Student: The target is a bacterial pyridoxal phosphate homeostasis protein: MSEDVKSKFKKFNKEFKDYCISKKSPAILLAVSKTKPLSQIIDLYEEGQKTFGENYAQELRDKNLENLSAAAKNLAWHFIGQIQKNKIKYIVGTTALIHTVDSYEKAALISSLCEQREIKQSILLQINISNDKNKAGIKREDAKSLVKKIKTLERIQLKGLMTITEFSDDPEKSRPFYRDLRLLAMELKEELLYRPELSMGMSDDYRVAIDEGATIVRIGSKIFGERKKTL

The starting design is an 80-residue minibinder: MKEESKEQLKLVKKAVKKIKKSYKNNPKKLVKYLRDAVEVFKSGKPVFEAFQQISEKQRKKIIKYLEKELKKAEKKAKKQ

Backbone model:
């Protein structure tokens, strides 16, 4: 058990929960665990962290295989990486939520796998809220029509929206984009669930994201850390 | 299918090798992990995609392997 990771998690988790309480926010912490060994995930699970985000489908498959512990059996995996069609079988049915669906084609592939396996899969639509041509995600203007198409897929449970913003030294630069995602979800409330999920906000801007209505915040470095250098 | 069965046991062995390395200095955690793994496979409902359709023969092979590893880990934990 790593004392540094455990200590960092306890400190950050307290700060996170205190901030959510102060804002009356229902946001949950998603611990971004890419490249971390399952033993660290199990240790944090025993410290109270239930949800972990993985970026790579094969790594998630391997960690699911390694997760033979009954103590971690209630661990909820989220997939937050780019979906590769040939690896989609590793994330369907094995995750509580796939954040990064950005096309009808990918949603239909997920639905087809769900039909074959007689299961359902919860997803978020990734929105390119900044209209950055170099970023993944659905254009804001295309979101309504795509949501309507995806709702015809009976095995898909569309829970809400997700966005990734560019890093900036000033976390306030993300605020307009997080606000726009929330407003888009409000425009789509008749097509979405009553309280749609908003997956937005990362280590450097999570407070801004919570202010703007995030329900899932994705935190890596502030939990797992990297400062273990030579100090 | 025979190929799937062979792959499933190999995947379990790979997982156990990795967790043994992670817990090399903590044999009590290794014992807990292996006990839990045995219970998971005895329940008949695997938690992984790769194990969703596991044959009874393959499930018994995996349980036997895990019980062997558990006995080794328990012996090491008692030496502490």
């Amino acid at each position: 058990m790593s004392e540094d990771v455990k200590s960092k998690f306890k400190k950050f988790n307290k700060e996170f929960k205190d901030y959510c309480i102060s804002k009356k926010s229902p946001a949950i912490l998603l611990a971004v665990s890419k490249t971390k060994p399952l033993s660290q995930i199990i240790d944090l699970y025993e410290e109270g962290q239930k949800t972990f985000g993985e970026n790579y489908a094969q790594e998630l498959r391997d960690k699911n295989l390694e997760n033979l512990s009954a103590a971690a059996k209630n661990l909820a995996w989220h997939f937050i990486g780019q979906i590769q069609k040939n690896k989609i079988k590793y994330i369907v049915g094995t995750t509580a939520l796939i954040h990064t669906v950005d096309s009808y084609e990918k949603a239909a592939l997920i639905s087809s796998l769900c039909e074959q396996r007689e299961i359902k899969q919860s997803i978020l639509l990734q929105i390119n809220i900044s209209n950055d041509k170099n970023k993944a995600g659905i254009k804001r203007e295309d979101a309504k029509s795509l949501v309507k198409k995806i709702k015809t897929l009976e095995r898909i449970q569309l829970k809400g929206l997700m966005t990734i913003t560019e890093f900036s030294d000033d976390p306030e630069k993300s605020r307009p984009f997080y606000r726009d995602l929330r407003l888009l979800a409000m425009e789509l409330k008749e097509e979405l669930l009553y309280r749609p999920e908003l997956s937005m906000g990362m280590s450097d801007d999570y407070r801004v994201a919570i202010d703007e209505g995030a329900t899932i915040v994705r935190i890596g470095s502030k939990i797992f850390g990297e400062r273990k250098k030579t100090l | 299918m025979k190929e799937e069965s062979k792959e499933q046991l190999k995947l379990v062995k790979k997982a156990v090798k990795k967790i043994k390395k992670s817990y090399k200095n903590n044999p009590k955690k290794l014992v807990k992990y292996l006990r839990d793994a045995v219970e998971v496979f005895k329940s008949g409902k695997p938690v992984f995609e790769a194990f969703q359709q596991i044959s009874e023969k393959q499930r018994k092979k995996i349980i036997k392997y895990l019980e062997k590893e558990l006995k080794k880990a328990e012996k090491k934990a008692k030496k502490q």

How does it sit?

Tutor: It leans two helices and a loop against the target. Binder residues Tyr33, Ala37, Phe41 and Phe48 surround Leu68, in a target loop. The binder's Ile19 and Tyr23 rest on target Ser39, while its Lys18 and Lys29 form salt bridges with target Glu66 and Asp43, respectively. All structures and binding outcomes here are predictions, with no measurements behind them.

Student: What happens in the first trial, Tyr23Gln/Phe51Leu?

Tutor: The variant is expected to be a weaker binder, so the start remains the working design. Tyr23, in the binder's first helix, lay against target Ser39, and Phe51, in its loop, grazed target Leu65. Losing aromatic surface may matter, but the variant cannot be placed reliably and the two effects cannot be separated.

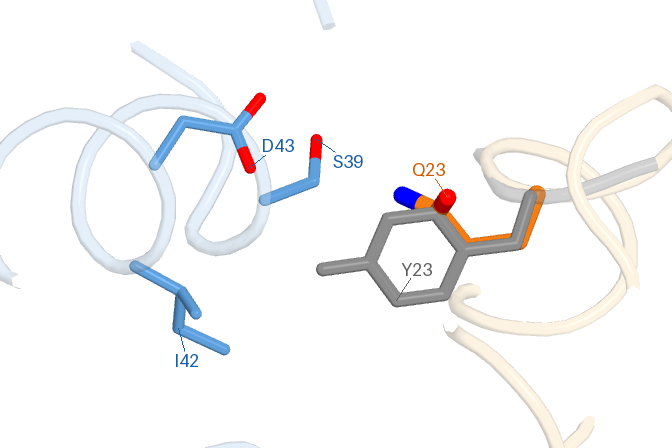
Tyr23Gln, overlaid on the earlier pose near target Ser39, Ile42 and Asp43, with the old side chain gray, the new one orange and target residues blue. Only one of the repeated predictions is pictured each time, with dashes for its possible hydrogen bonds; the description keeps to bonds found in a majority of the models.

Student: And Lys18Asn/Phe41Leu?

Tutor: Predicted binding is about the same, and the working design stays. In the first helix, Asn18 replaces the salt bridge to target Glu66 with a hydrogen bond. In the second, Leu41 loses the phenylalanine's contact with target Leu68. A new salt bridge from binder Lys14 to target Asp62 may help offset the losses.

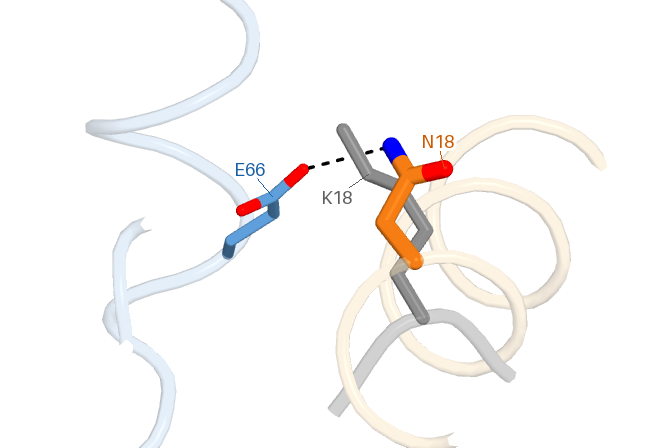
Lys18Asn beside target Glu66.

Student: What does Phe48His do?

Tutor: It is expected to give a much stronger binder, which becomes the working design. The loop's phenylalanine lay on target Asn67 and Leu68, whereas histidine lies on target Asn64 and Leu65. Binder Val40 and Val47 also gain contacts with target Ser69 and Ala70. The smaller, more polar ring plausibly suits its new neighbors and lets the binder settle better.

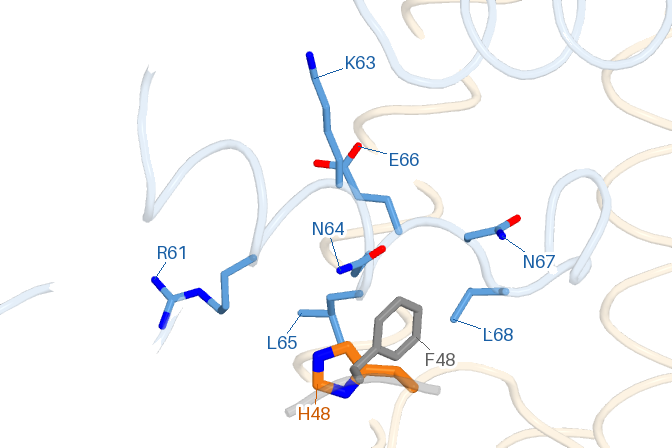
Phe48His with target Asn64, Leu65, Asn67 and Leu68.

Student: How about Tyr33Gly/Ala37Leu?

Tutor: A weaker binder is expected, so neither mutation is kept. Tyr33, in the second helix, hydrogen-bonded to the backbone of target Glu66 and covered target Leu68 and Ser69; glycine only brushes that serine. Binder Leu37 still meets target Leu68, but the pose shifts. Lost packing, glycine's flexibility or leucine's bulk could each contribute.

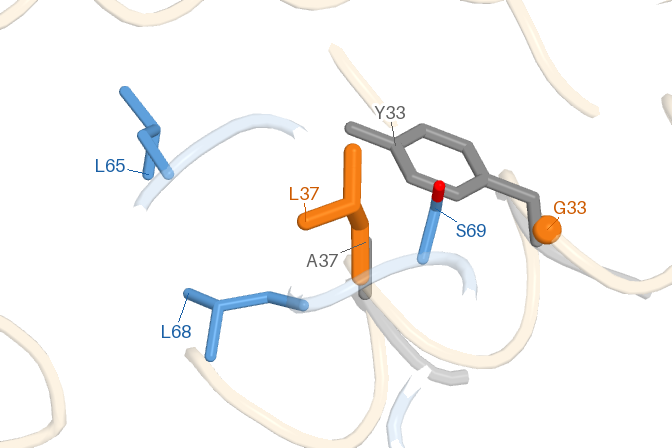
Tyr33Gly/Ala37Leu near target Leu65, Leu68 and Ser69, with the old binder overlaid on the new pose.

Student: What comes of Val12Met/Tyr33Asn?

Tutor: This pair is expected to make a much weaker binder and is dropped. Met12, in the first helix, touches target Leu68 as valine did. Binder Asn33 loses the hydrogen bond to target Glu66 and only skims target Ile42 and Ser69, and binder Lys18 loses its salt bridge. Asparagine looks too short to replace tyrosine, though methionine may share the blame.

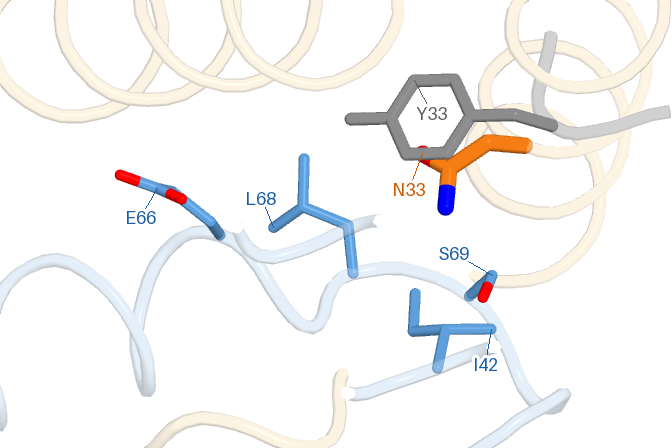
Tyr33Asn among target Ile42, Glu66, Leu68 and Ser69.

Student: And Ala37His alone?

Tutor: The prediction is a much weaker binder, so alanine stays. Its methyl group, on the second helix, sits directly against target Leu68. A bulky, polar ring probably fits poorly there, although no dependable pose emerges to confirm that.

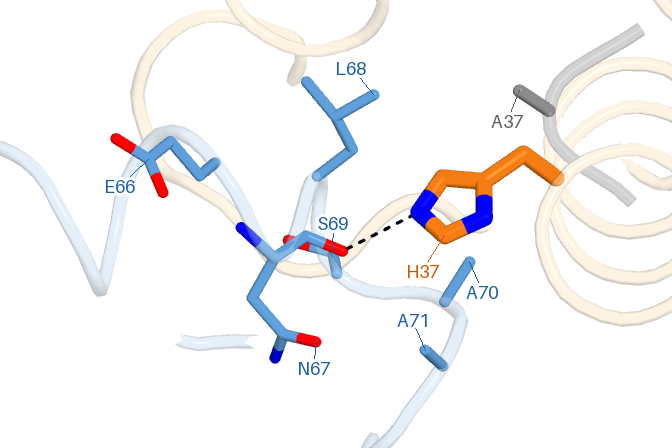
Ala37His by the target stretch from Glu66 to Ala71.

Student: What about Val12Asp/His48Lys?

Tutor: It too is expected to be a much weaker binder and is set aside. Binder Val12 touched target Leu68, and binder His48 lay on target Asn64 and Leu65. The variant's placement is uncertain, but both mutations would bring a charge toward a leucine, where shedding water could be costly.

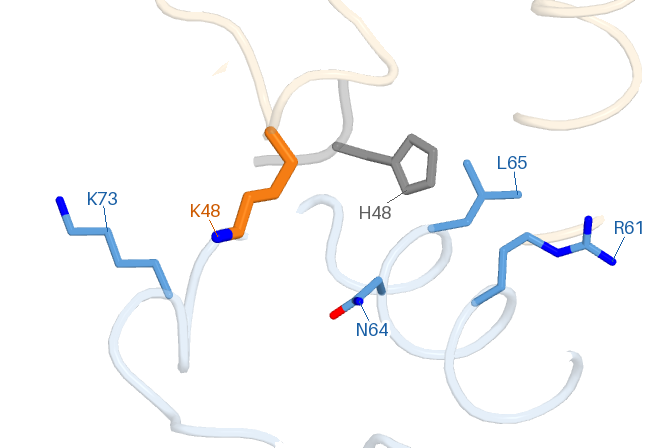
His48Lys, overlaid on the earlier pose, with target Arg61, Asn64, Leu65 and Lys73.

Student: How does Asp36Glu/Val47Pro fare?

Tutor: A stronger binder is expected, and both mutations join the working design. Glu36, in the second helix, keeps the contact with target Ser69 and adds a hydrogen bond to the backbone of target Ala70, despite nearing the like-charged target Glu46. In the binder's loop, Pro47 rests on target Leu68, where valine met target Ala70. Binder Lys32 also gains a salt bridge to target Glu46. Longer reach or a stiffer loop could help, but this trial isolates neither.

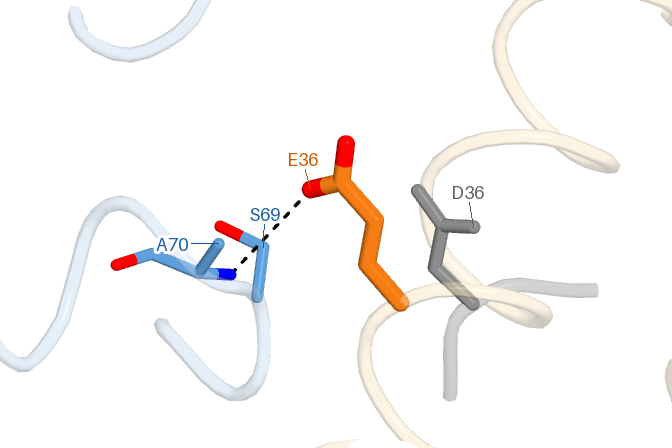
Asp36Glu next to target Ser69 and Ala70.

Student: What does Tyr33Met give?

Tutor: It is expected to be a weaker binder, so tyrosine remains. The ring spanned target Ile42, Leu68 and Ser69, with a hydrogen bond to the backbone of target Glu66. Methionine makes only glancing contact with the isoleucine and serine. This single mutation suggests that a flexible hydrophobic chain cannot stand in for a broad ring with a hydroxyl.

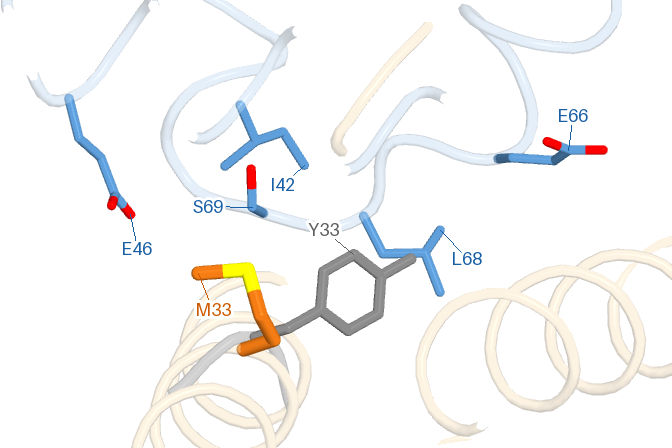
Tyr33Met with target Ile42, Glu46, Glu66, Leu68 and Ser69.

Student: And Lys18Gly/Val40Glu?

Tutor: Binding is predicted to weaken, and the pair is not kept. Binder Val40 hardly reached the target loop, whereas Glu40 meets target Ala70 and forms a salt bridge with target Lys73. However, binder Gly18 gives up the packing and salt bridge with target Glu66 and may loosen the first helix. Those costs could outweigh the new ion pair.

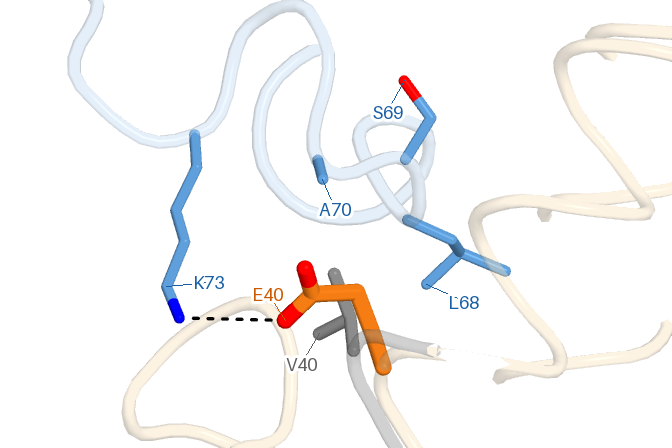
Val40Glu near target Leu68, Ser69, Ala70 and Lys73.

Student: What happens with Pro47Lys?

Tutor: A weaker binder is expected, so proline stays. Lysine exchanges packing on target Leu68 for a hydrogen bond to the backbone of target Lys73. Next door, binder His48 loses hydrogen bonds to the backbone of target Asn64 and Leu65, suggesting that proline helps hold the loop in position.

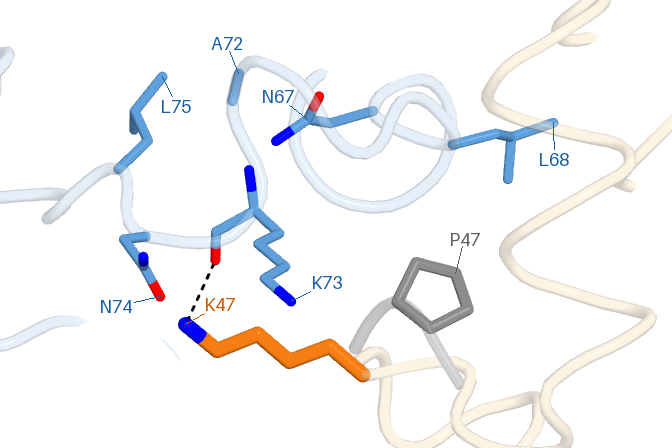
Pro47Lys with target Asn67, Leu68, Ala72 and Lys73.

Student: What about Ser22Gly?

Tutor: This variant is expected to be a stronger binder and becomes the working design. Ser22, in the first helix, only grazed target Pro37 and Ser39, and glycine still grazes the latter. The contacts do not explain the gain.

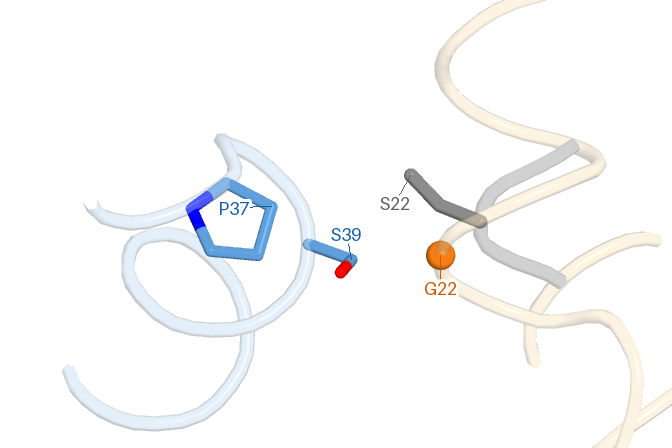
Ser22Gly beside target Pro37 and Ser39.

Student: And Phe51Ser?

Tutor: It is expected to yield a weaker binder and is discarded. In the working design, the loop's Phe51 lies against target Leu68, while serine makes no lasting contact. Removing hydrophobic cover from that leucine is a likely cost.

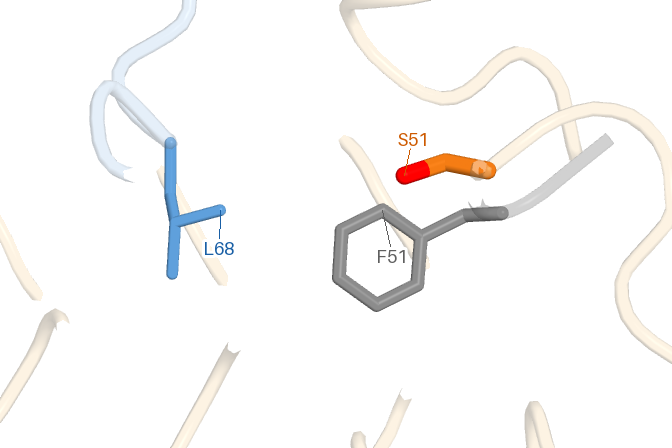
Phe51Ser near target Leu68.

Student: How does Ala15His/Lys29Tyr do?

Tutor: A much weaker binder is expected, leaving the working design unchanged. In the second helix, Lys29 formed salt bridges with target Asp43 and Glu46, though it sat near the positive target Lys6. Tyrosine hydrogen-bonds to that lysine and touches target Ser2, but loses both bridges. In the first helix, His15 keeps alanine's contacts with target Glu66 and Leu68 and adds a hydrogen bond to the backbone of target Leu65. Lost charge pairing is a plausible cause, but crowding by histidine cannot be excluded.

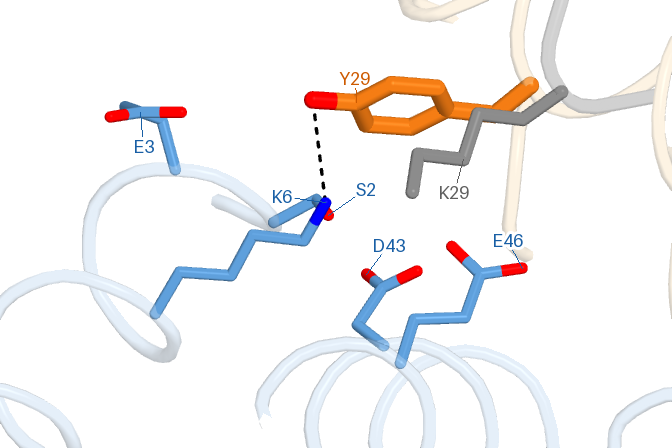
Lys29Tyr with target Ser2, Lys6, Asp43 and Glu46.

Student: What comes of Val40Gln/Ser43Ala?

Tutor: The result is expected to be a stronger binder, and both second-helix mutations are kept. Where valine only brushed target Leu68 and Ser69, Gln40 hydrogen-bonds to their backbone. Binder position 43 has no persistent target contact before or after, though alanine may favor the helix. Either mutation could contribute, and the gain comes even as binder Val12, Phe41 and Phe51 lose their packing on target Leu68.

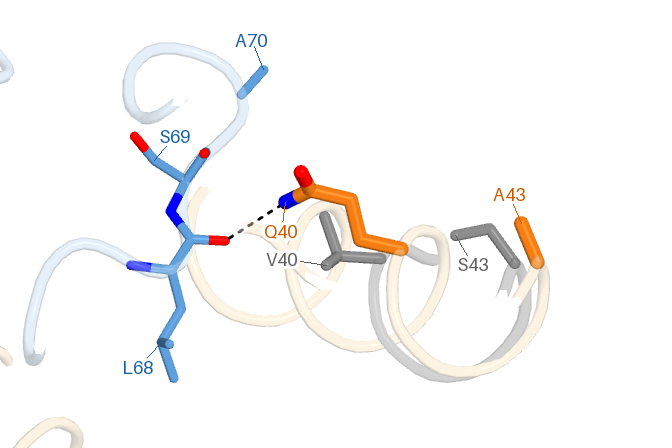
Val40Gln/Ser43Ala with target Leu68, Ser69 and Ala70.

Student: Which design comes out best overall?

Tutor: The one carrying Ser22Gly/Asp36Glu/Val40Gln/Ser43Ala/Val47Pro/Phe48His. It has a confidently modelled interface and is expected to be a much stronger binder than the start. Its sequence is: MKEESKEQLKLVKKAVKKIKKGYKNNPKKLVKYLREAVEQFKAGKPPHEAFQQISEKQRKKIIKYLEKELKKAEKKAKKQ

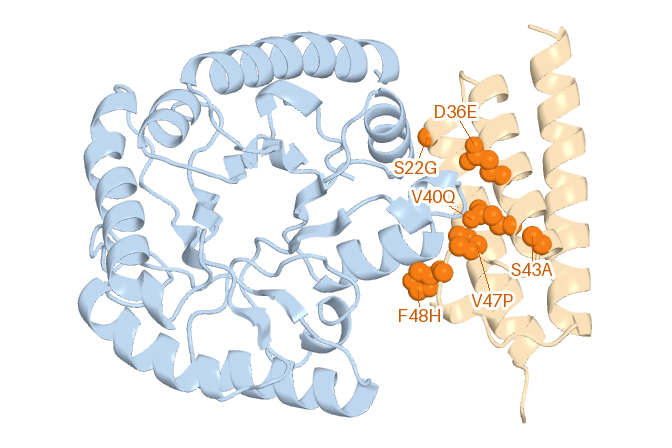
The final complex, with the target pale blue, the binder pale orange and side chains that differ from the start as orange spheres.

Student: So what does this target want from a binder?

Tutor: The predictions favor a close fit around target Leu68, supplied on the binder by tyrosine at 33, a small alanine at 37 and a rigid proline at 47. They also favor polar groups at the rim: binder His48 against target Asn64 and Leu65, and binder Glu36 and Gln40 bonding to the target backbone, although those two each arrived with another mutation. Binder lysines at 18, 29 and 32 complement target Glu66, Asp43 and Glu46, with asparagine apparently tolerated at 18. Binder Ile19 and Tyr23 cover the area around target Ser39, and glycine is preferred at binder position 22 for unclear reasons.

On the binder, the predictions disfavor replacing Tyr33, or placing histidine at 37, lysine at 47 or serine at 51. Paired trials also caution against charges at 12 and 48 and against giving up the salt bridges of Lys29. A new hydrogen bond or ion pair need not improve predicted binding when established contacts are lost along the way.